The target is a GreA/GreB family elongation factor from Verrucomicrobium.

Target sequence: MKSSPLFAISQSDLHTLRTFLEHDDAFNPLDARERGLLVDRLREAKVVDDESKDGLSVAGLQTLVQVEDLSTSPPDRFDFTLVLPHEANFEDDQISILSPLGAAVFGRAAGTQVAMDSPTGTRRLQLLAVFKKAAIH

Starting nanobody (VHH) sequence: QVQLVESGGGLVQPGGRLRLSCAASGFTSLIKYTQWYRQSPGTERELVAAISSNELVIDYGDSVKGRFTISRDNAKTTVYLEMNSLKPEDTATYYCSAFINKENYWGRGTQVTVSS

In silico complex, binder last:
């Protein structure tokens, strides 16, 4: 089955992204291409309540995302925090929503499989779990 | 404990292409990220591209997005940088770096010169 899964975004993440897009500050301004990509994704996104079942299970901003790479044998586990582009720090596993990995998981629900395009081909990932960052203390 | 050897640099005309290689040896299983940096005279060293050993994290500097591609040869622990549509401003010494235990280990660099 080929599917184009629905993107879902929480109310709080929608507010954050709209504010981010409206206030292009001096620290890490988006270029025009990156802006267009975010606007397009927001235009198509399903909005869910933050405390709903869907809102708690979707990979959103400042969530700890756990994936398993099904393209390896044995499958590799990788955990990361999903962040805005200017907050990215791959050395601390803080991954931008505009990166290939971030774009593949952003707005997707725990328990689903996602595809990530890479230079060597499409990688298949199992989205194992999503946690709010505060719950991981 | 890890050694990095860059190759593939040289002189190329604008619009041309080059492929850089970074061959890692030693305790390569400890590498979390392999990165390409560059530095031209009078400028700060800047990140060009990065790839994690699991290949799930890939990042590019703004000035090279869409023109450069980082990739990895899993069998040989070699990381490549495919550079297309080269411009004079891409002229720099290119350095390979491996991130291990919160530290970067550096190769000696390879020169890329884009000139007509």
């Amino acid at each position: 089955m080929k599917s184009s899964p629905l993107f879902a975004i929480s109310q709080s993440d929608l507010h954050t992204l709209r504010t981010f897009l409206e206030h292009d500050d001096a620290f890490n301004p988006l270029d025009a291409r990156e802006r267009g990509l975010l606007v397009d994704r927001l235009r198509e996104a399903k909005v869910v309540d933050d405390e709903s079942k869907d809102g708690l299970s979707v990979a959103g901003l400042q969530t700890l995302v756990q994936v398993e790479d099904l393209s390896t044998s044995p499958p590799d586990r990788f955990d990361f925090t999903l962040v805005l582009p200017h907050e990215a720090n791959f050395e601390d596993d803080q991954i931008s929503i505009l990166s290939p990995l971030g774009a593949a998981v952003f707005g997707r629900a725990a328990g689903t499989q996602v595809a990530m395009d890479s230079p060597t081909g499409t990688r298949r990932l199992q989205l194992l779990a999503v946690f709010k960052k505060a719950a991981i203390h | 404990q890890v050694q990095l050897v860059e190759s593939g640099g040289g002189l190329v005309q604008p619009g041309g292409r080059l492929r850089l290689s970074c061959a890692a040896s030693g305790f390569t299983s400890l590498i979390k990220y392999t990165q390409w940096y560059r530095q031209s005279p009078g400028t700060e060293r800047e990140l060009v591209a990065a790839i994690s050993s699991n290949e799930l994290v890939i990042d590019y500097g703004d000035s090279v997005k869409g023109r450069f591609t980082i990739s990895r040869d899993n069998a040989k622990t070699t990381v490549y940088l495919e550079m297309n549509s080269l411009k004079p401003e891409d002229t720099a010494t290119y350095y390979c770096s491996a991130f291990i235990n919160k530290e970067n280990y550096w190769g000696r660099g390879t020169q890329v010169t884009v000139s007509s």

All structures and binding effects described here are predicted by computation, and none has been measured experimentally.

## Candidate 1: position 32

Changing binder lysine 32 to leucine, in CDR1, is predicted to impair binding severely. Lys32 forms a salt bridge with target Asp93, which an uncharged leucine cannot replace. The variant has no reliable placement on the target, so the missing charge pair is only a likely cause. The starting design remains the incumbent.

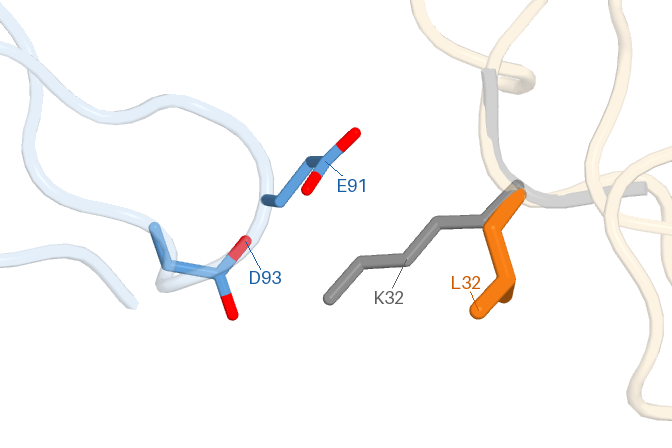
Lysine 32 to leucine, overlaid on the earlier pose, with the old side chain in gray, the new one in orange and target Glu91 and Asp93 in blue. The close-ups each come from a single predicted structure, whose polar contacts are dashed; the discussion ignores those that don't recur across predictions.

## Candidate 2: position 58

With isoleucine 58 changed to tyrosine in CDR2, the nanobody is expected to be a stronger binder. Ile58 rests against target Pro119 alone. Tyr58 spreads across target Pro100, Met116, Asp117, Ser118 and Pro119, and hydrogen bonds to the Asp117 backbone. A broad ring with a polar tip seems to suit this mix of nonpolar side chains and accessible backbone. This candidate becomes the incumbent.

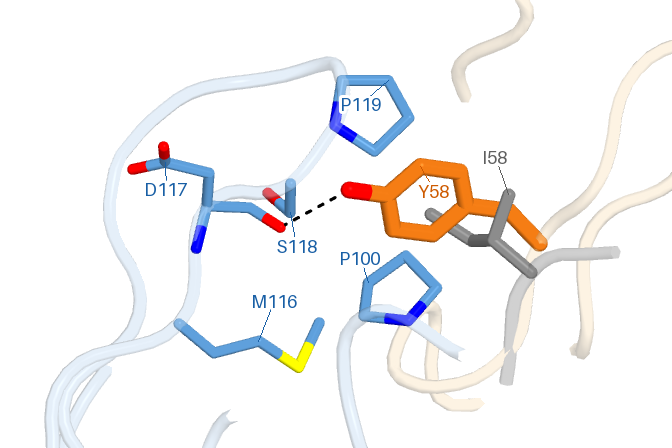
Isoleucine 58 to tyrosine, beside target Pro100 and Met116 through Pro119.

## Candidate 3: positions 54 and 99

Together, asparagine 54 to valine in CDR2 and phenylalanine 99 to lysine in CDR3 are predicted to destabilize the complex greatly. In the incumbent, Asn54 only grazes target Asp69, Phe78 and Arg123, while Phe99 lies against target Glu91. Lysine might seem a natural partner for that glutamate, but no dependable pose emerges, and neither edit can be singled out. Both are dropped.

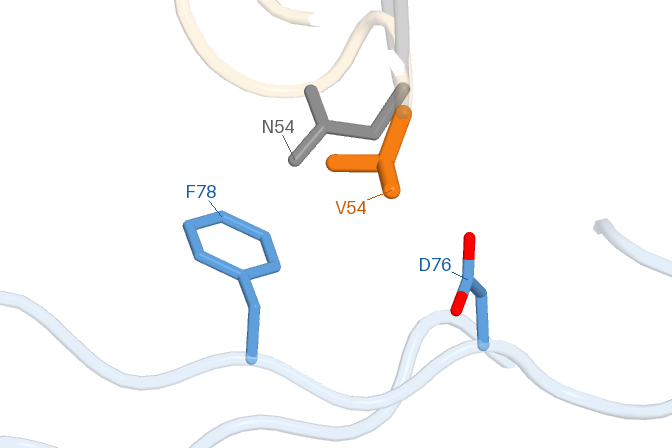
Asparagine 54 to valine, with target Asp76 and Phe78.

## Candidate 4: position 99

Predicted binding is essentially unchanged by phenylalanine 99 to threonine. The small threonine sits against target Glu91 as the ring does, suggesting that this CDR3 contact does not require an aromatic residue. The incumbent keeps Phe99.

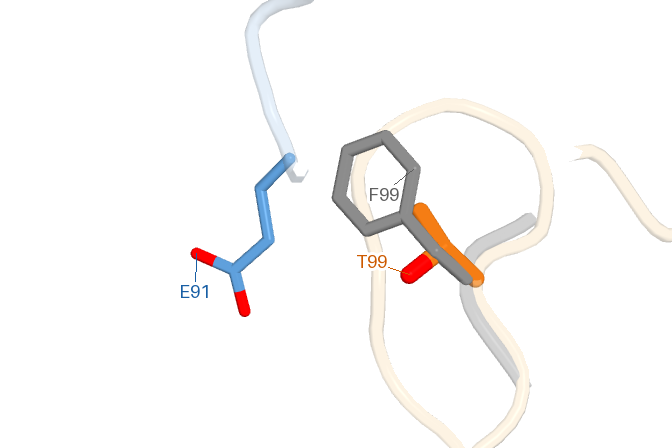
Phenylalanine 99 to threonine near target Glu91, with the old binder superimposed on the new pose.

## Candidate 5: positions 51 and 58

This candidate combines isoleucine 51 to methionine with tyrosine 58 to arginine, both in CDR2, and is expected to be a much weaker binder. Binder Ile51 has only a glancing contact with target Pro119, whereas Tyr58 covers the surrounding patch. Trading that ring for a flexible, charged chain is a plausible cause, but the variant cannot be placed with confidence and Met51 may contribute. The incumbent stands.

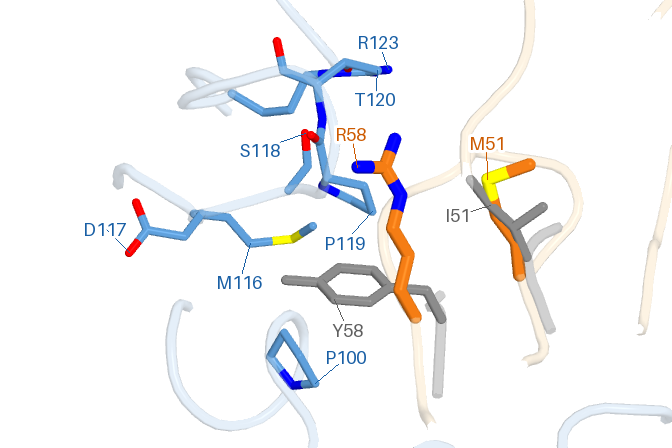
Tyrosine 58 to arginine and isoleucine 51 to methionine, overlaid on the earlier pose, with target Pro100, Met116 through Thr120 and Arg123.

## Candidate 6: positions 57 and 102

This candidate pairs valine 57 to methionine in CDR2 with lysine 102 to arginine in CDR3, and predicted binding is greatly improved. Met57 keeps valine's contacts with Phe78 and Ile95 on the target's strands and also reaches Leu101 on a helix, as befits a longer hydrophobic chain. Where Lys102 merely brushes target Asp92, Arg102 forms a salt bridge with it and hydrogen bonds to the neighbouring Glu91 backbone.

Elsewhere, binder Asp59 gains contact with target Ser99, and binder Glu55 loses its salt bridge to target Arg123. Either edit or both could account for the gain, and both pass into the new incumbent.

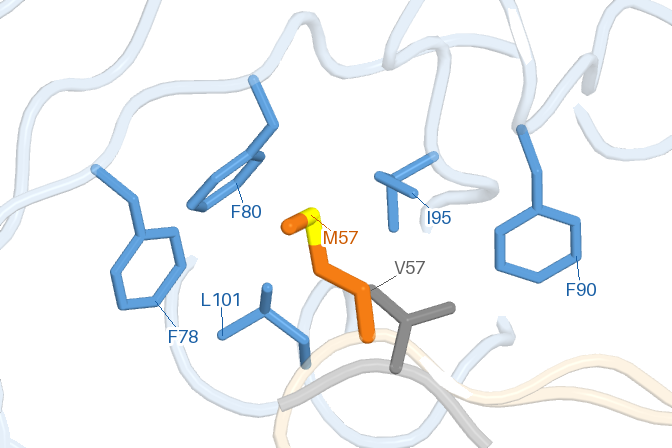
Valine 57 to methionine, among target Phe78, Phe80, Phe90, Ile95 and Leu101.

## Candidate 7: position 33

Tyrosine 33 to methionine, in CDR1, is predicted to impair binding sharply. Tyr33 lies against target Phe90 and hydrogen bonds to that residue's backbone and to target Asp93. Met33 retains only the packing, and binder Arg102 loses its bond to the target's Glu91 backbone. The Glu55 salt bridge returns, and binder Leu56 and Met57 pick up target Leu125 and Phe90, respectively, without making up the difference. Looser polar anchoring on this loop may contribute, though that does not establish that tyrosine's own bonds are essential. The incumbent keeps Tyr33.

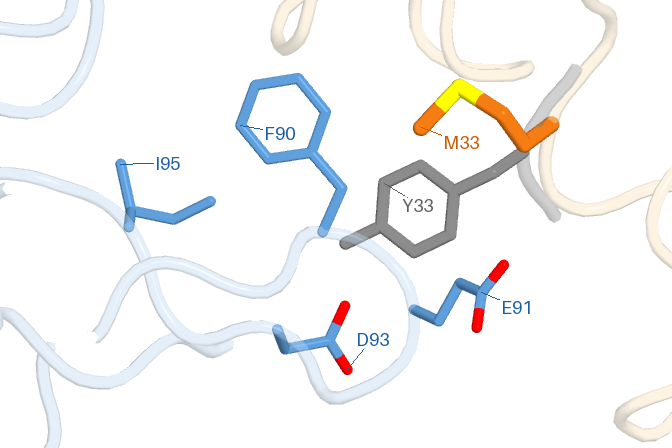
Tyrosine 33 to methionine, with target Phe90, Glu91, Asp93 and Ile95.

## Candidate 8: positions 58 and 99

With tyrosine 58 changed to phenylalanine and phenylalanine 99 to aspartate, predicted binding is greatly reduced. Phe58 still covers the target's proline patch but has no hydroxyl for the Asp117 backbone. Asp99 hardly meets target Glu91, whose like charge may repel it. Binder Leu56 also loses target Met116, and binder Arg102 its backbone bond to Glu91. The effects of the edits cannot be separated, and neither is kept.

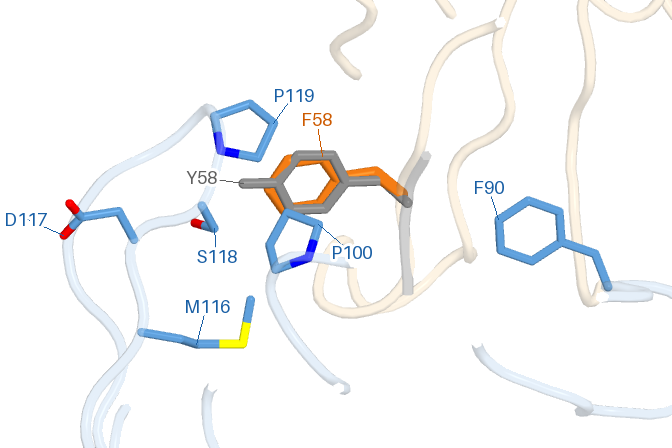
Tyrosine 58 to phenylalanine, with target Phe90, Pro100 and Met116 through Pro119.

## Candidate 9: position 50

Alanine 50 to tyrosine, in CDR2, is predicted to stabilize the complex. Both residues touch target Phe90, but tyrosine offers its ring much more surface. Binder Gln35 and framework Leu47 regain contact with Phe90 as binder Asp59 gives it up, and binder Glu55 again pairs with target Arg123. A snugger enclosure of Phe90 is the likely benefit. The incumbent now includes Tyr50.

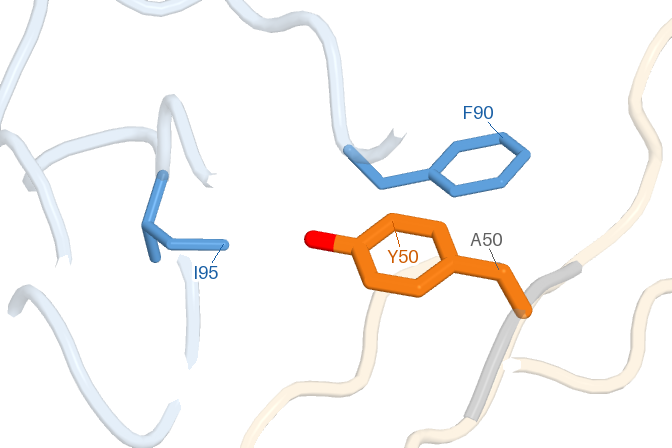
Alanine 50 to tyrosine, beside target Phe90 and Ile95.

## Candidate 10: position 58

Reverting tyrosine 58 to isoleucine is expected to give a far weaker binder. Ile58 holds on to target Pro119 but gives up Pro100, Ser118 and the Asp117 backbone bond. Binder Asn54 also loses a hydrogen bond to target Asp76, while binder Leu56 gains target Leu125. This mirrors candidate 2 and supports the value of tyrosine's reach, so Tyr58 stays.

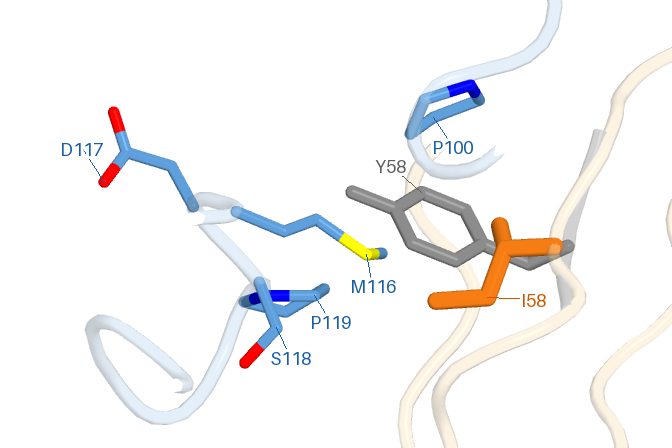
Tyrosine 58 to isoleucine, beside target Pro100 and Met116 through Pro119.

## Candidate 11: position 99

Phenylalanine 99 to tryptophan leaves predicted binding about the same. The larger ring touches target Phe90 in addition to Glu91, while the bond from binder Asn54 to target Asp76 disappears. Taken with the threonine result, this suggests that size matters little here. The incumbent is retained.

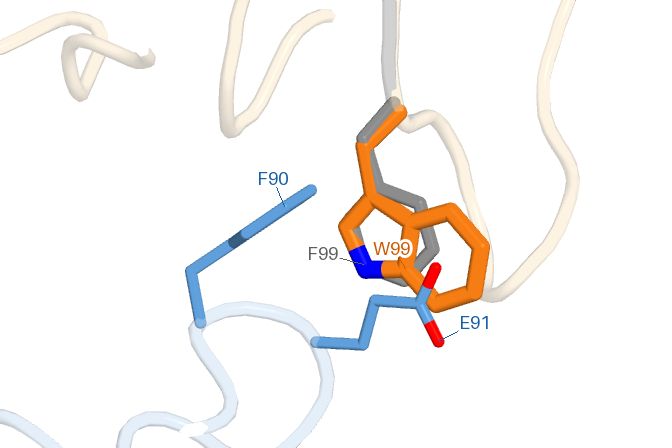
Phenylalanine 99 to tryptophan, with target Phe90 and Glu91.

## Candidate 12: positions 35 and 56

Glutamine 35 to glutamate in CDR1, combined with leucine 56 to asparagine in CDR2, is predicted to destabilize the complex severely. In the incumbent, Gln35 meets target Phe90, and Leu56 lies across target Asp69, Phe78, Met116 and Arg123. Neither replacement keeps a consistent contact, and the pose shifts. Binder Met57 loses target Phe80, and binder Arg102 its bond to the target's Glu91 backbone. Added negative charge near an acidic loop and lost hydrophobic packing are both possible causes. The edits are discarded.

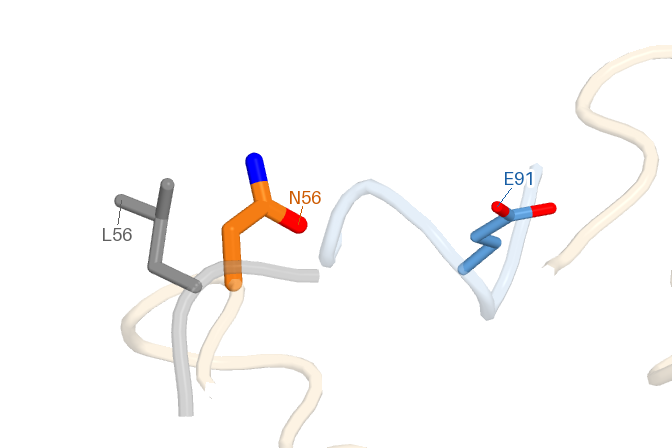
Leucine 56 to asparagine, with target Glu91 drawn and the old binder superimposed on the new pose.

## Candidate 13: positions 32 and 35

After the CDR1 edits lysine 32 to asparagine and glutamine 35 to tyrosine, predicted binding is sharply reduced. Tyr35 keeps the contact with target Phe90 and adds packing and a hydrogen bond with Glu91. Asn32, however, loses the salt bridge to target Asp93 and finds no lasting partner. Binder Asn54 and Arg102 also lose their hydrogen bonds to target Asp76 and Glu91, respectively. Candidate 1 points to the missing lysine as the likelier cause, though Tyr35 is not tested alone. Neither edit advances.

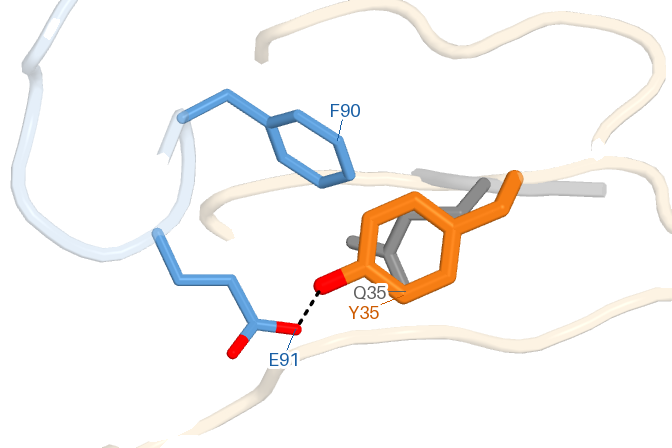
Glutamine 35 to tyrosine, with target Phe90 and Glu91.

## Candidate 14: position 56

Leucine 56 to tyrosine is predicted to impair binding. Tyr56 keeps leucine's partners, adds target Leu125 and hydrogen bonds to target Asp69 and Arg123, while binder Tyr58 loses target Ser118. These mostly richer contacts do not readily explain the decline. The incumbent keeps Leu56.

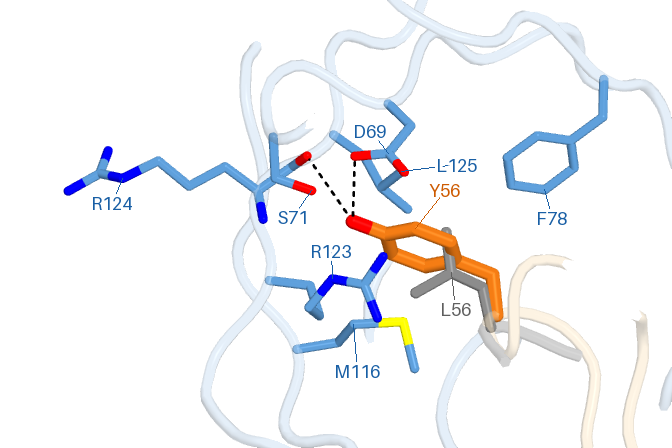
Leucine 56 to tyrosine, among target residues including Asp69, Phe78, Met116, Arg123 and Leu125.

## Candidate 15: position 33

With tyrosine 33 changed to threonine, predicted binding is about unchanged. Thr33 still touches target Phe90 but lacks tyrosine's hydrogen bonds to that backbone and to Asp93. Binder Asn54 also loses its bond to target Asp76, and binder Met57 its contact with target Phe80. Tyrosine's bonds thus appear dispensable here, and their loss alone is a poor explanation for candidate 7, although that candidate lacks Tyr50. The incumbent stands.

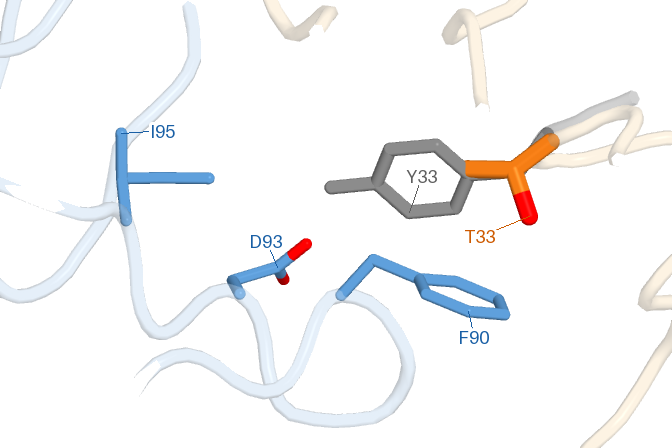
Tyrosine 33 to threonine, with target Phe90, Asp93 and Ile95.

## Candidate 16: position 33

Tyrosine 33 to tryptophan is predicted to make little difference to binding. Trp33 preserves the packing and backbone hydrogen bond at target Phe90, but not the bond to Asp93. Binder Asn104 also loses a hydrogen bond to target Glu91. The site seems to accommodate a larger ring without benefiting from it, and Tyr33 remains.

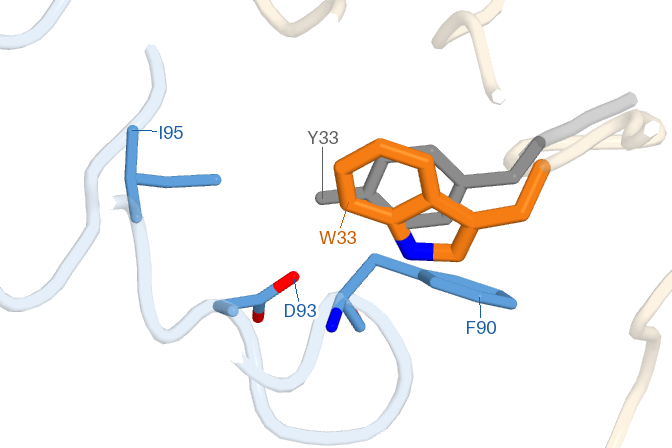
Tyrosine 33 to tryptophan, with target Phe90, Asp93 and Ile95.

## Final design

The best design is candidate 9, which carries alanine 50 to tyrosine, valine 57 to methionine, isoleucine 58 to tyrosine and lysine 102 to arginine. It is expected to be a much stronger binder than the starting nanobody, and its interface is modelled with confidence.

Final sequence: QVQLVESGGGLVQPGGRLRLSCAASGFTSLIKYTQWYRQSPGTERELVAYISSNELMYDYGDSVKGRFTISRDNAKTTVYLEMNSLKPEDTATYYCSAFINRENYWGRGTQVTVSS

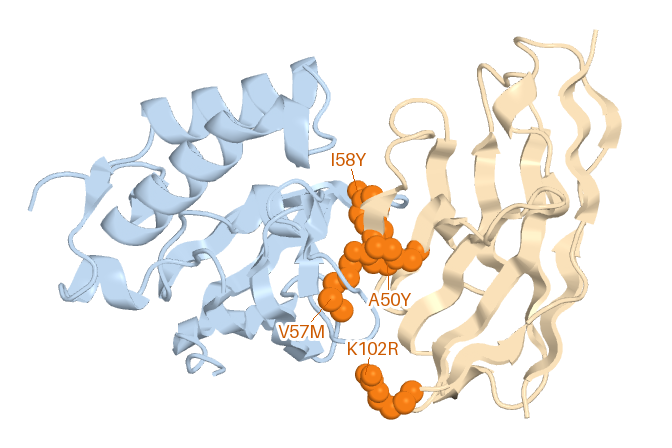
The final complex, with the target in pale blue, the binder in pale orange and side chains that differ from the start as orange spheres.

## What this target wants

Along CDR2, the predictions favor hydrophobic side chains matched to the target's surface: leucine at 56 against Phe78 and Met116, methionine at 57 reaching Ile95 and Leu101, and tyrosine at 58 covering Pro100 and Pro119 while bonding to the Asp117 backbone. Tyr58 has the clearest support, from single edits in both directions.

At the target loop from Phe90 to Asp93, they favor tyrosine at binder position 50 against Phe90 and positive charges facing the acids, with binder Lys32 at Asp93 and Arg102 at Asp92. The gain from Arg102 is known only jointly with Met57. Binder position 33 tolerates tyrosine, threonine or tryptophan, and 99 tolerates phenylalanine, threonine or tryptophan.

The predictions argue against replacing Lys32 or Tyr58, and against methionine at 33 or tyrosine at 56. Charged residues at 99, glutamate at 35, methionine at 51, valine at 54 and asparagine at 56 are suspect, though each appears only alongside another edit. Extra contacts alone do not ensure better predicted binding.